# Reading a nanobody interface on a ribbon-helix-helix protein

The surface this nanobody covers is mostly helical, with a hydrophobic patch beside a group of acidic side chains. It belongs to a 56B-like ribbon-helix-helix domain-containing protein from Nostocaceae. All structures here are computed, and the outcomes rest on predictions rather than measured binding.

Target sequence: MTVANNEITEFTVVKGTIPKSLKIQFKVFCVKKNLEMSEVLETLIKQWIQTGATIPQLSSHLVQDELEEIKGYIPKNLKYQFKVLCKQKQVTMRSVLYALITKLMEKDSFRE

Starting nanobody: EVQLVESGGGLVKPGGSLRLSCAASGFTISSYLMAWFRQAPGKEREFVSKIKPDGRKHYADSVKGRFTISRDNAKNSLYLQMNSLRAEDTAVYYCARGVILGFGEYDIWGQGTLVTVSS

Structure prediction before any mutation:
């Protein structure tokens, strides 16, 4: 039987694909906030789930740019929940991550 | 009233150890991201360590392997075990409570406890 108080959380990879310029903004944000990319991705996914998994509406200011991969390590049970909700909403995990990071960077830029 | 109170600071020789405590009141410590920060004279406050509600721990590179964050949920207290102390660790140490599902925001801070590492 598993000991509940000393549970070992398994982590798994989650991947996104975003414009190079957005990836640079995201890395700068993480450094400025003293946050790892993985923990920001985890928080974005948790917030998305907690607020009803509504696809974020984005401002139309995207720049034509090379797409680059980002990845993070999140708890396995969180990725499972994320995957199930994405299927239910007929979206991909990659598209949601792109939208969530875009929204975060728009919010951060506005507050400066 | 929500409050954090640090203790355990003092004067210690290089290579020595100290254990800092942070007693929390007005909220349940295990429900929040909790962190230690430090501020040396004339410097900006800097991140030292944090512990998430699920128990995951993170450390600044400058303290990895020397410092250990922990909490005691029964005592509603946060701890920082500091080993192999160096002069550069001299600072006022603060505990802080993270905003729920925030991105590095902290809404409650202690008053701090002074750690001096000197011969």
């Amino acid at each position: 039987m598993t000991v509940a108080n000393n549970e070992i959380t398994e982590f798994t990879v989650v991947k996104g694909t975003i414009p190079k310029s957005l990836k640079i903004q995201f890395k700068v944000f993480c450094v400025k906030k003293n946050l790892e990319m993985s923990e920001v991705l985890e928080t974005l996914i948790k917030q998305w789930i907690q607020t009803g998994a509504t696809i974020p509406q984005l401002s139309s200011h995207l720049v034509q740019d090379e797409l680059e991969e980002i990845k993070g390590y999140i708890p396995k049970n969180l990725k499972y929940q994320f995957k199930v909700l994405c299927k239910q909403k007929q979206v991909t995990m990659r598209s949601v991550l792109y939208a969530l990071i875009t929204k975060l960077m728009e919010k951060d830029s506005f507050r400066e | 009233e929500v409050q954090l109170v640090e203790s355990g600071g003092g004067l210690v020789k290089p290579g020595g150890s100290l254990r800092l405590s942070c007693a929390a009141s007005g909220f349940t410590i295990s429900s929040y991201l909790m962190a230690w920060f430090r501020q040396a004279p004339g410097k900006e406050r800097e991140f030292v360590s944090k512990i998430k509600p699920d128990g995951r721990k993170h450390y600044a590179d400058s303290v990895k392997g020397r410092f250990t964050i922990s909490r005691d949920n029964a005592k509603n207290s946060l701890y920082l075990q500091m080993n192999s102390l160096r002069a550069e660790d001299t600072a006022v140490y603060y505990c802080a409570r993270g905003v729920i599902l925030g991105f590095g925001e902290y809404d409650i801070w202690g008053q701090g406890t002074l750690v001096t590492v000197s011969s």

Residues are numbered sequentially along each chain, not by an antibody scheme. Two binder loops, CDR2 and CDR3, make most of the starting contacts. Every change is made to the binder and judged against the working design, the best one so far.

## The charged side chains

What happens with Arg56→Gly in CDR2?

Result: The design is much less likely to bind, by the model, and the change is dropped. Arg56 lies against target Phe11 and forms a salt bridge with target Glu42, although the target's positive Lys46 is nearby. With glycine, the binder cannot be placed reliably. Losing those contacts, or loosening the loop, may be responsible.

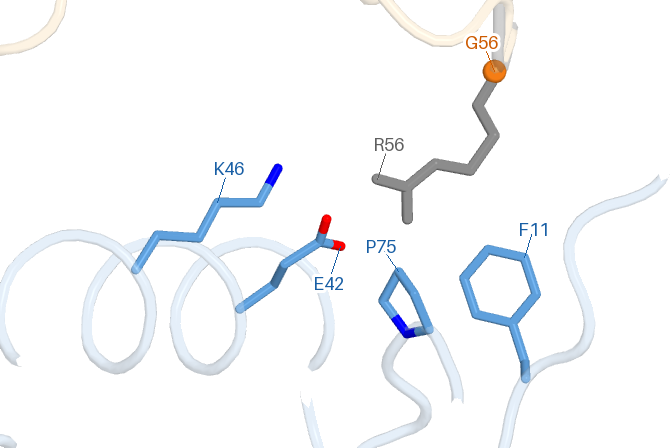
Arg56→Gly is overlaid on the earlier pose, with the old side chain gray, the new residue orange, and target Phe11, Glu42 and Lys46 blue. The close-ups each come from a single predicted structure, whose polar contacts are dashed; the discussion ignores those that don't recur across predictions.

How does Glu105→Arg/Tyr106→Phe in CDR3 fare?

Result: Binding is far less likely, by the model, so neither change is kept. Glu105 only grazes target Lys33, Tyr106 has no lasting contact, and the variant finds no dependable position. Arginine may repel Lys33, but the missing tyrosine hydroxyl could also matter.

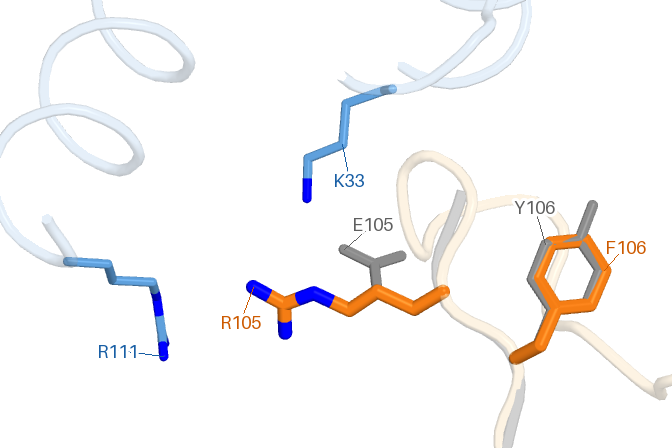
Glu105→Arg/Tyr106→Phe is overlaid on the earlier pose, with target Lys33 and Arg111.

What follows from Lys50→Asp/His58→Asn in CDR2?

Result: The model makes this design much less likely to bind, and it is set aside. Lys50 forms a salt bridge with target Glu39, while His58 brushes target Glu36 and Glu39. The new arrangement is uncertain. Aspartate plausibly turns attraction into repulsion, though the two changes cannot be separated here.

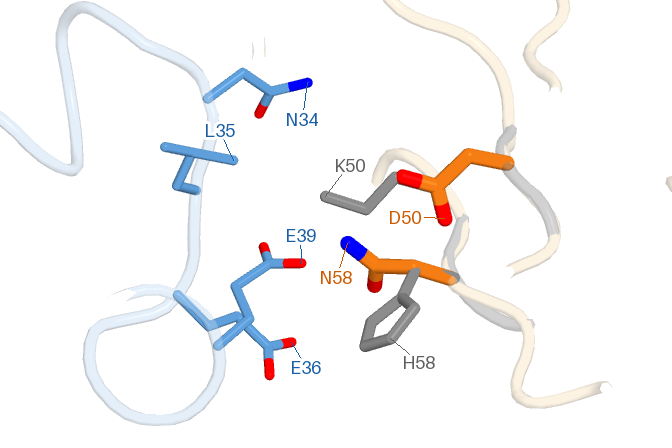
Lys50→Asp/His58→Asn is overlaid on the earlier pose, with target Asn34, Leu35, Glu36 and Glu39.

What about Arg56→Lys/Leu101→Arg, one change in each loop?

Result: This pair is also far less likely to bind, by the model, and is not kept. It replaces the arginine that meets target Phe11 and Glu42, and a CDR3 leucine resting on target Thr43, Lys46 and Gln47. No trustworthy complex emerges. Lysine keeps the charge but lacks arginine's broad, flat tip, while Arg101 brings positive charge toward target Lys46. Either could be costly.

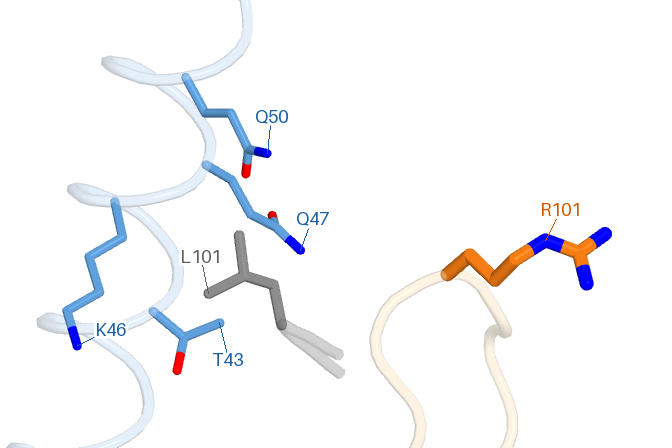
Leu101→Arg is overlaid on the earlier pose, with target Thr43, Lys46, Gln47 and Gln50.

## CDR3 against the helices

What does Leu101→Gly do?

Result: The design is predicted to bind about as tightly, and the working design keeps leucine. Packing against target Thr43, Lys46 and Gln47 disappears, but the backbone hydrogen bond to Gln47 survives. Binder Lys50 gains a hydrogen bond to the backbone of target Asn34, and binder Glu105 a salt bridge with target Lys33. Either the leucine side chain contributes little, or these gains offset its loss.

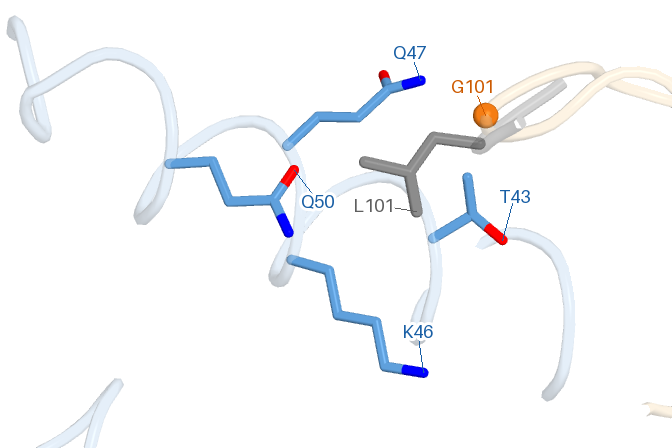
Leu101→Gly is shown with target Thr43, Lys46, Gln47 and Gln50.

How does the interface respond to Phe103→Tyr?

Result: By the model, binding becomes much less likely, so phenylalanine stays. Its ring nestles among target Phe29, Val40, Thr43, Leu44, Gln47 and Leu104, a largely hydrophobic group. The tyrosine variant has no convincing placement, perhaps because its hydroxyl lacks room or a hydrogen-bonding partner there.

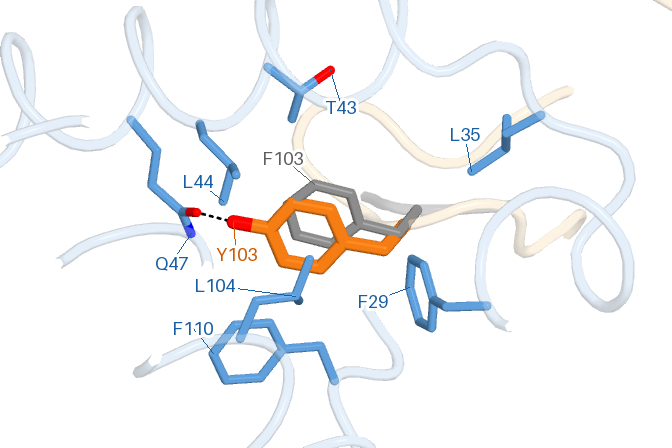
Phe103→Tyr is shown with target residues including Phe29, Thr43, Leu44 and Leu104.

What happens next door with Gly102→Thr?

Result: The design is far less likely to bind, by the model, and glycine is retained. Gly102 only skims target Thr43, and the variant's position is uncertain, so contacts do not explain the loss. Glycine may permit a backbone turn that threonine resists.

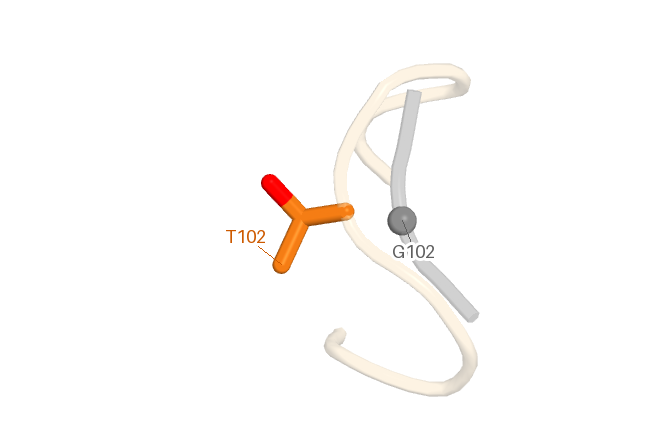
Gly102→Thr is shown with no target residue close enough to draw.

What comes of Phe103→Met?

Result: The model again finds binding much less likely, and the change is dropped. Methionine replaces the ring in the hydrophobic patch with a flexible chain, and no reliable complex is predicted. Taken with tyrosine, this suggests that both the ring's shape and its nonpolar character matter.

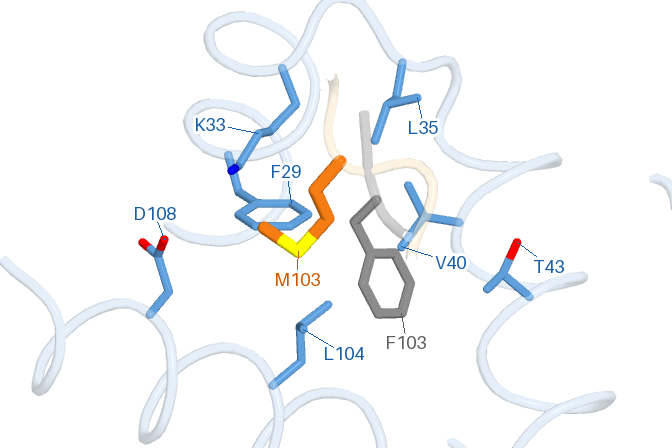
Phe103→Met is overlaid on the earlier pose, with target residues including Phe29, Val40, Thr43 and Leu104.

## CDR2 and the acidic patch

What is the effect of Pro53→Asp?

Result: The design is predicted to bind more tightly and becomes the working design. Neither residue holds a steady contact with the target. Elsewhere, binder Glu105 gains a salt bridge with target Lys33, while the binder's framework residue Phe47 leaves target Asn34. The benefit may come indirectly through loop shape, but the contacts do not settle it.

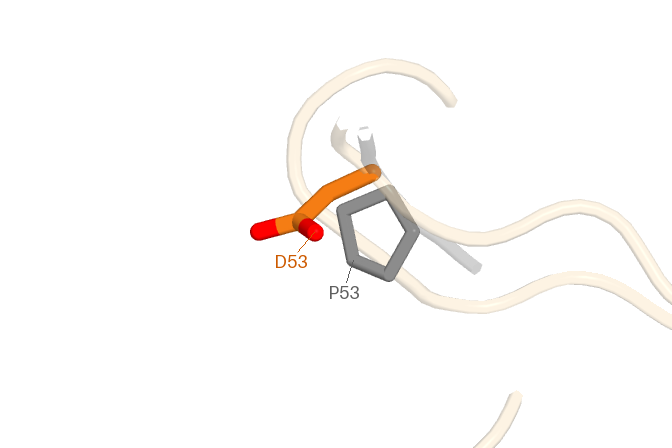
Pro53→Asp is shown with no target residue within drawing range.

How does His58→Phe compare?

Result: Tighter binding is predicted, and Phe58 joins Asp53 in the working design. Where histidine only brushed target Glu36 and Glu39, phenylalanine packs against both, and binder Phe103 adds contact with target Leu35. Glutamate has a short hydrocarbon stem beneath its charge, which may suit a nonpolar ring.

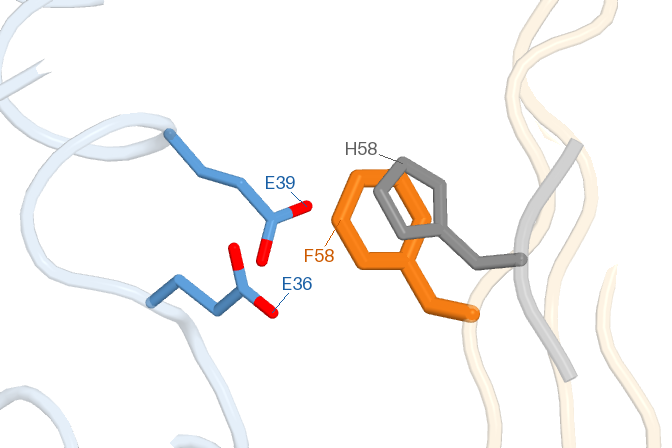
His58→Phe is shown with target Glu36 and Glu39.

What does Asp54→Ser/Arg56→His bring?

Result: The pair is predicted to bind more weakly and is not kept. Ser54 removes a negative charge near target Glu42 and makes a backbone hydrogen bond with target Thr9. His56 still rests on target Phe11 but lacks the salt bridge to Glu42. Packing is also lost between binder Lys52 and target Glu39, and between binder Leu101 and target Thr43. These losses seem to outweigh the gains.

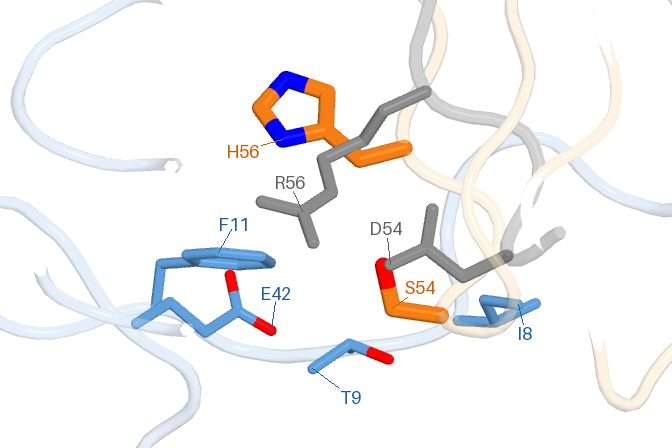
Asp54→Ser/Arg56→His is shown with target Ile8, Thr9, Phe11 and Glu42.

## Both loops along the Glu39–Gln47 helix of the target

Back in CDR3, what happens with Leu101→Thr?

Result: The design is predicted to bind much more weakly, so leucine stays. Threonine hardly reaches target Gln47, losing both leucine's packing and the backbone hydrogen bond, and binder Phe103 parts from target Leu35. Glycine kept that bond and was tolerated in the starting design, so threonine's branching close to the backbone may disturb the loop.

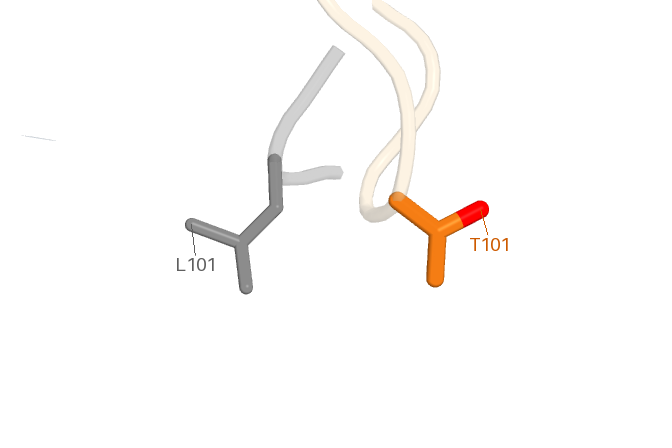
Leu101→Thr is shown with the old binder overlaid on the new pose and no target residue close enough to draw.

In CDR2, how does Lys52→Gln/Gly55→Ser fare?

Result: Weaker binding is predicted, and the working design stands. Lys52 packs against target Glu39 and forms a salt bridge with it, whereas neutral glutamine makes only glancing contact. That loss is a plausible cause, although Ser55, which like glycine has no steady target contact, could alter the loop.

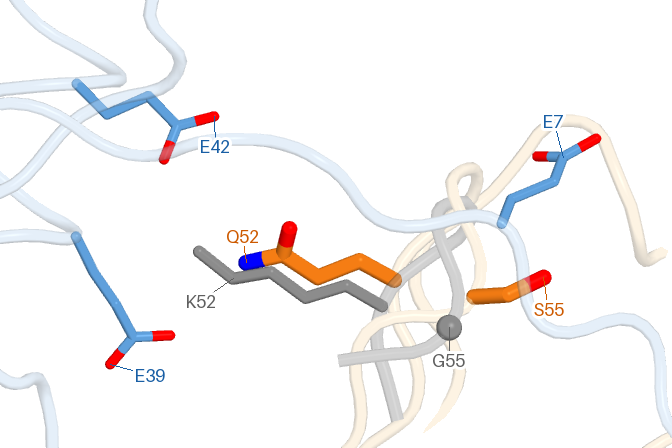
Lys52→Gln/Gly55→Ser is shown with target Glu7, Glu39 and Glu42.

What follows from Phe58→Asn?

Result: This design is expected to bind far more weakly, and Phe58 remains. Packing against target Glu36 and Glu39 dwindles to a light touch. Both histidine and asparagine trail phenylalanine here, suggesting that a broad nonpolar face is useful.

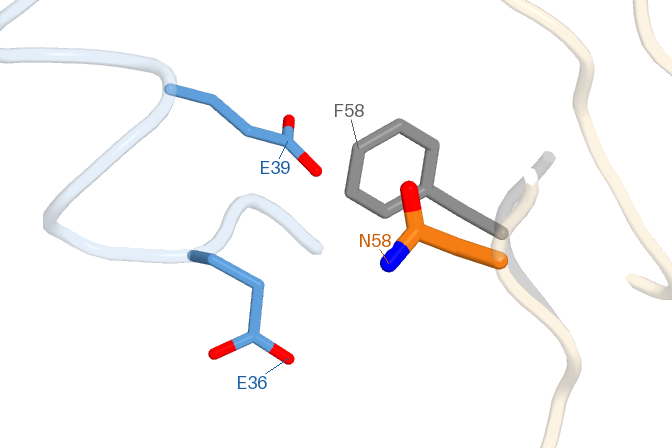
Phe58→Asn is shown with target Glu36 and Glu39.

What about Lys52→Tyr/Lys57→Ile?

Result: The pair is predicted to bind more tightly and is carried forward. The binder shifts on the target, and Tyr52 replaces the salt bridge to target Glu39 with a hydrogen bond. Lys57 had no lasting contact, but Ile57 rests on target Ala4 and forms a backbone-to-backbone hydrogen bond with target Thr2. Binder Phe58 also reaches target Met1. Neither change can be credited alone.

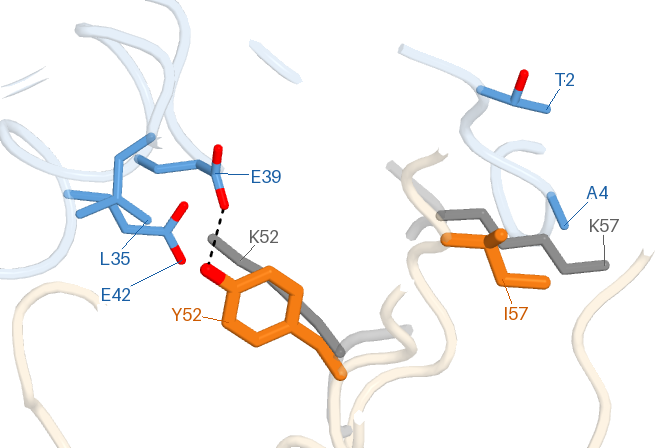
Lys52→Tyr/Lys57→Ile is shown with target Thr2, Ala4, Leu35, Glu39 and Glu42.

What does Ile57→Tyr do?

Result: Predicted binding is essentially unchanged, and the working design keeps isoleucine. Tyrosine gives up the contacts with target Thr2 and Ala4, and binder Phe58 loses target Met1. Holding the target's N-terminal tail therefore appears dispensable.

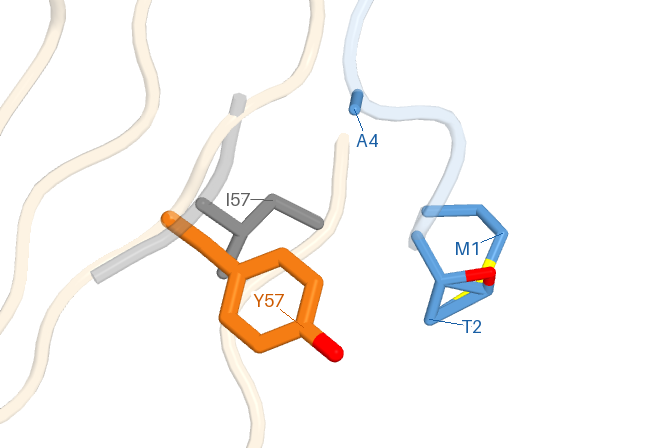
Ile57→Tyr is shown with target Met1, Thr2 and Ala4.

## The whole interface

The best design overall carries Lys52→Tyr/Pro53→Asp/Lys57→Ile/His58→Phe. It is predicted to bind much more tightly than the start, with moderate confidence in the modelled interface.

Final sequence: EVQLVESGGGLVKPGGSLRLSCAASGFTISSYLMAWFRQAPGKEREFVSKIYDDGRIFYADSVKGRFTISRDNAKNSLYLQMNSLRAEDTAVYYCARGVILGFGEYDIWGQGTLVTVSS

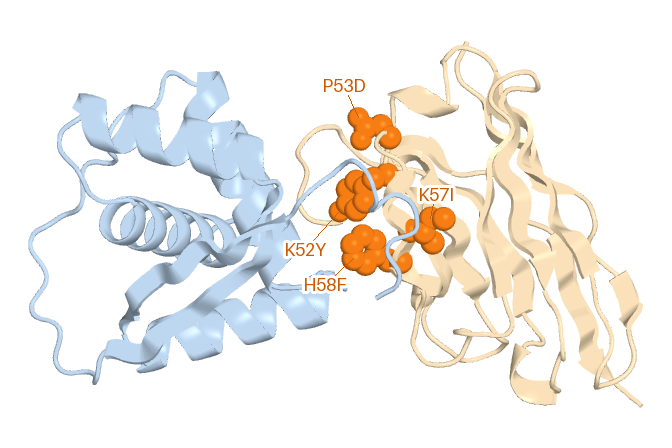
The final complex shows the target in pale blue and the binder in pale orange, with side chains that differ from the start as orange spheres.

In the binder's CDR3, the predictions favor phenylalanine at 103 for the hydrophobic patch, glycine at 102, and a residue at 101 that preserves the backbone hydrogen bond to target Gln47, as leucine and glycine do.

In CDR2, they favor Arg56 against target Phe11 and Glu42, a nonpolar ring at 58, and aspartate over proline at 53. Paired changes suggest, less firmly, a positive charge at 50 and a side chain at 52 that forms a hydrogen bond or salt bridge with target Glu39. Position 57 accepts isoleucine or tyrosine.

The predictions argue against tyrosine or methionine at binder position 103, threonine at 101 or 102, asparagine at 58, and giving up Arg56. Charge reversals at 50 and 105 also call for caution, although each was tried only alongside another change.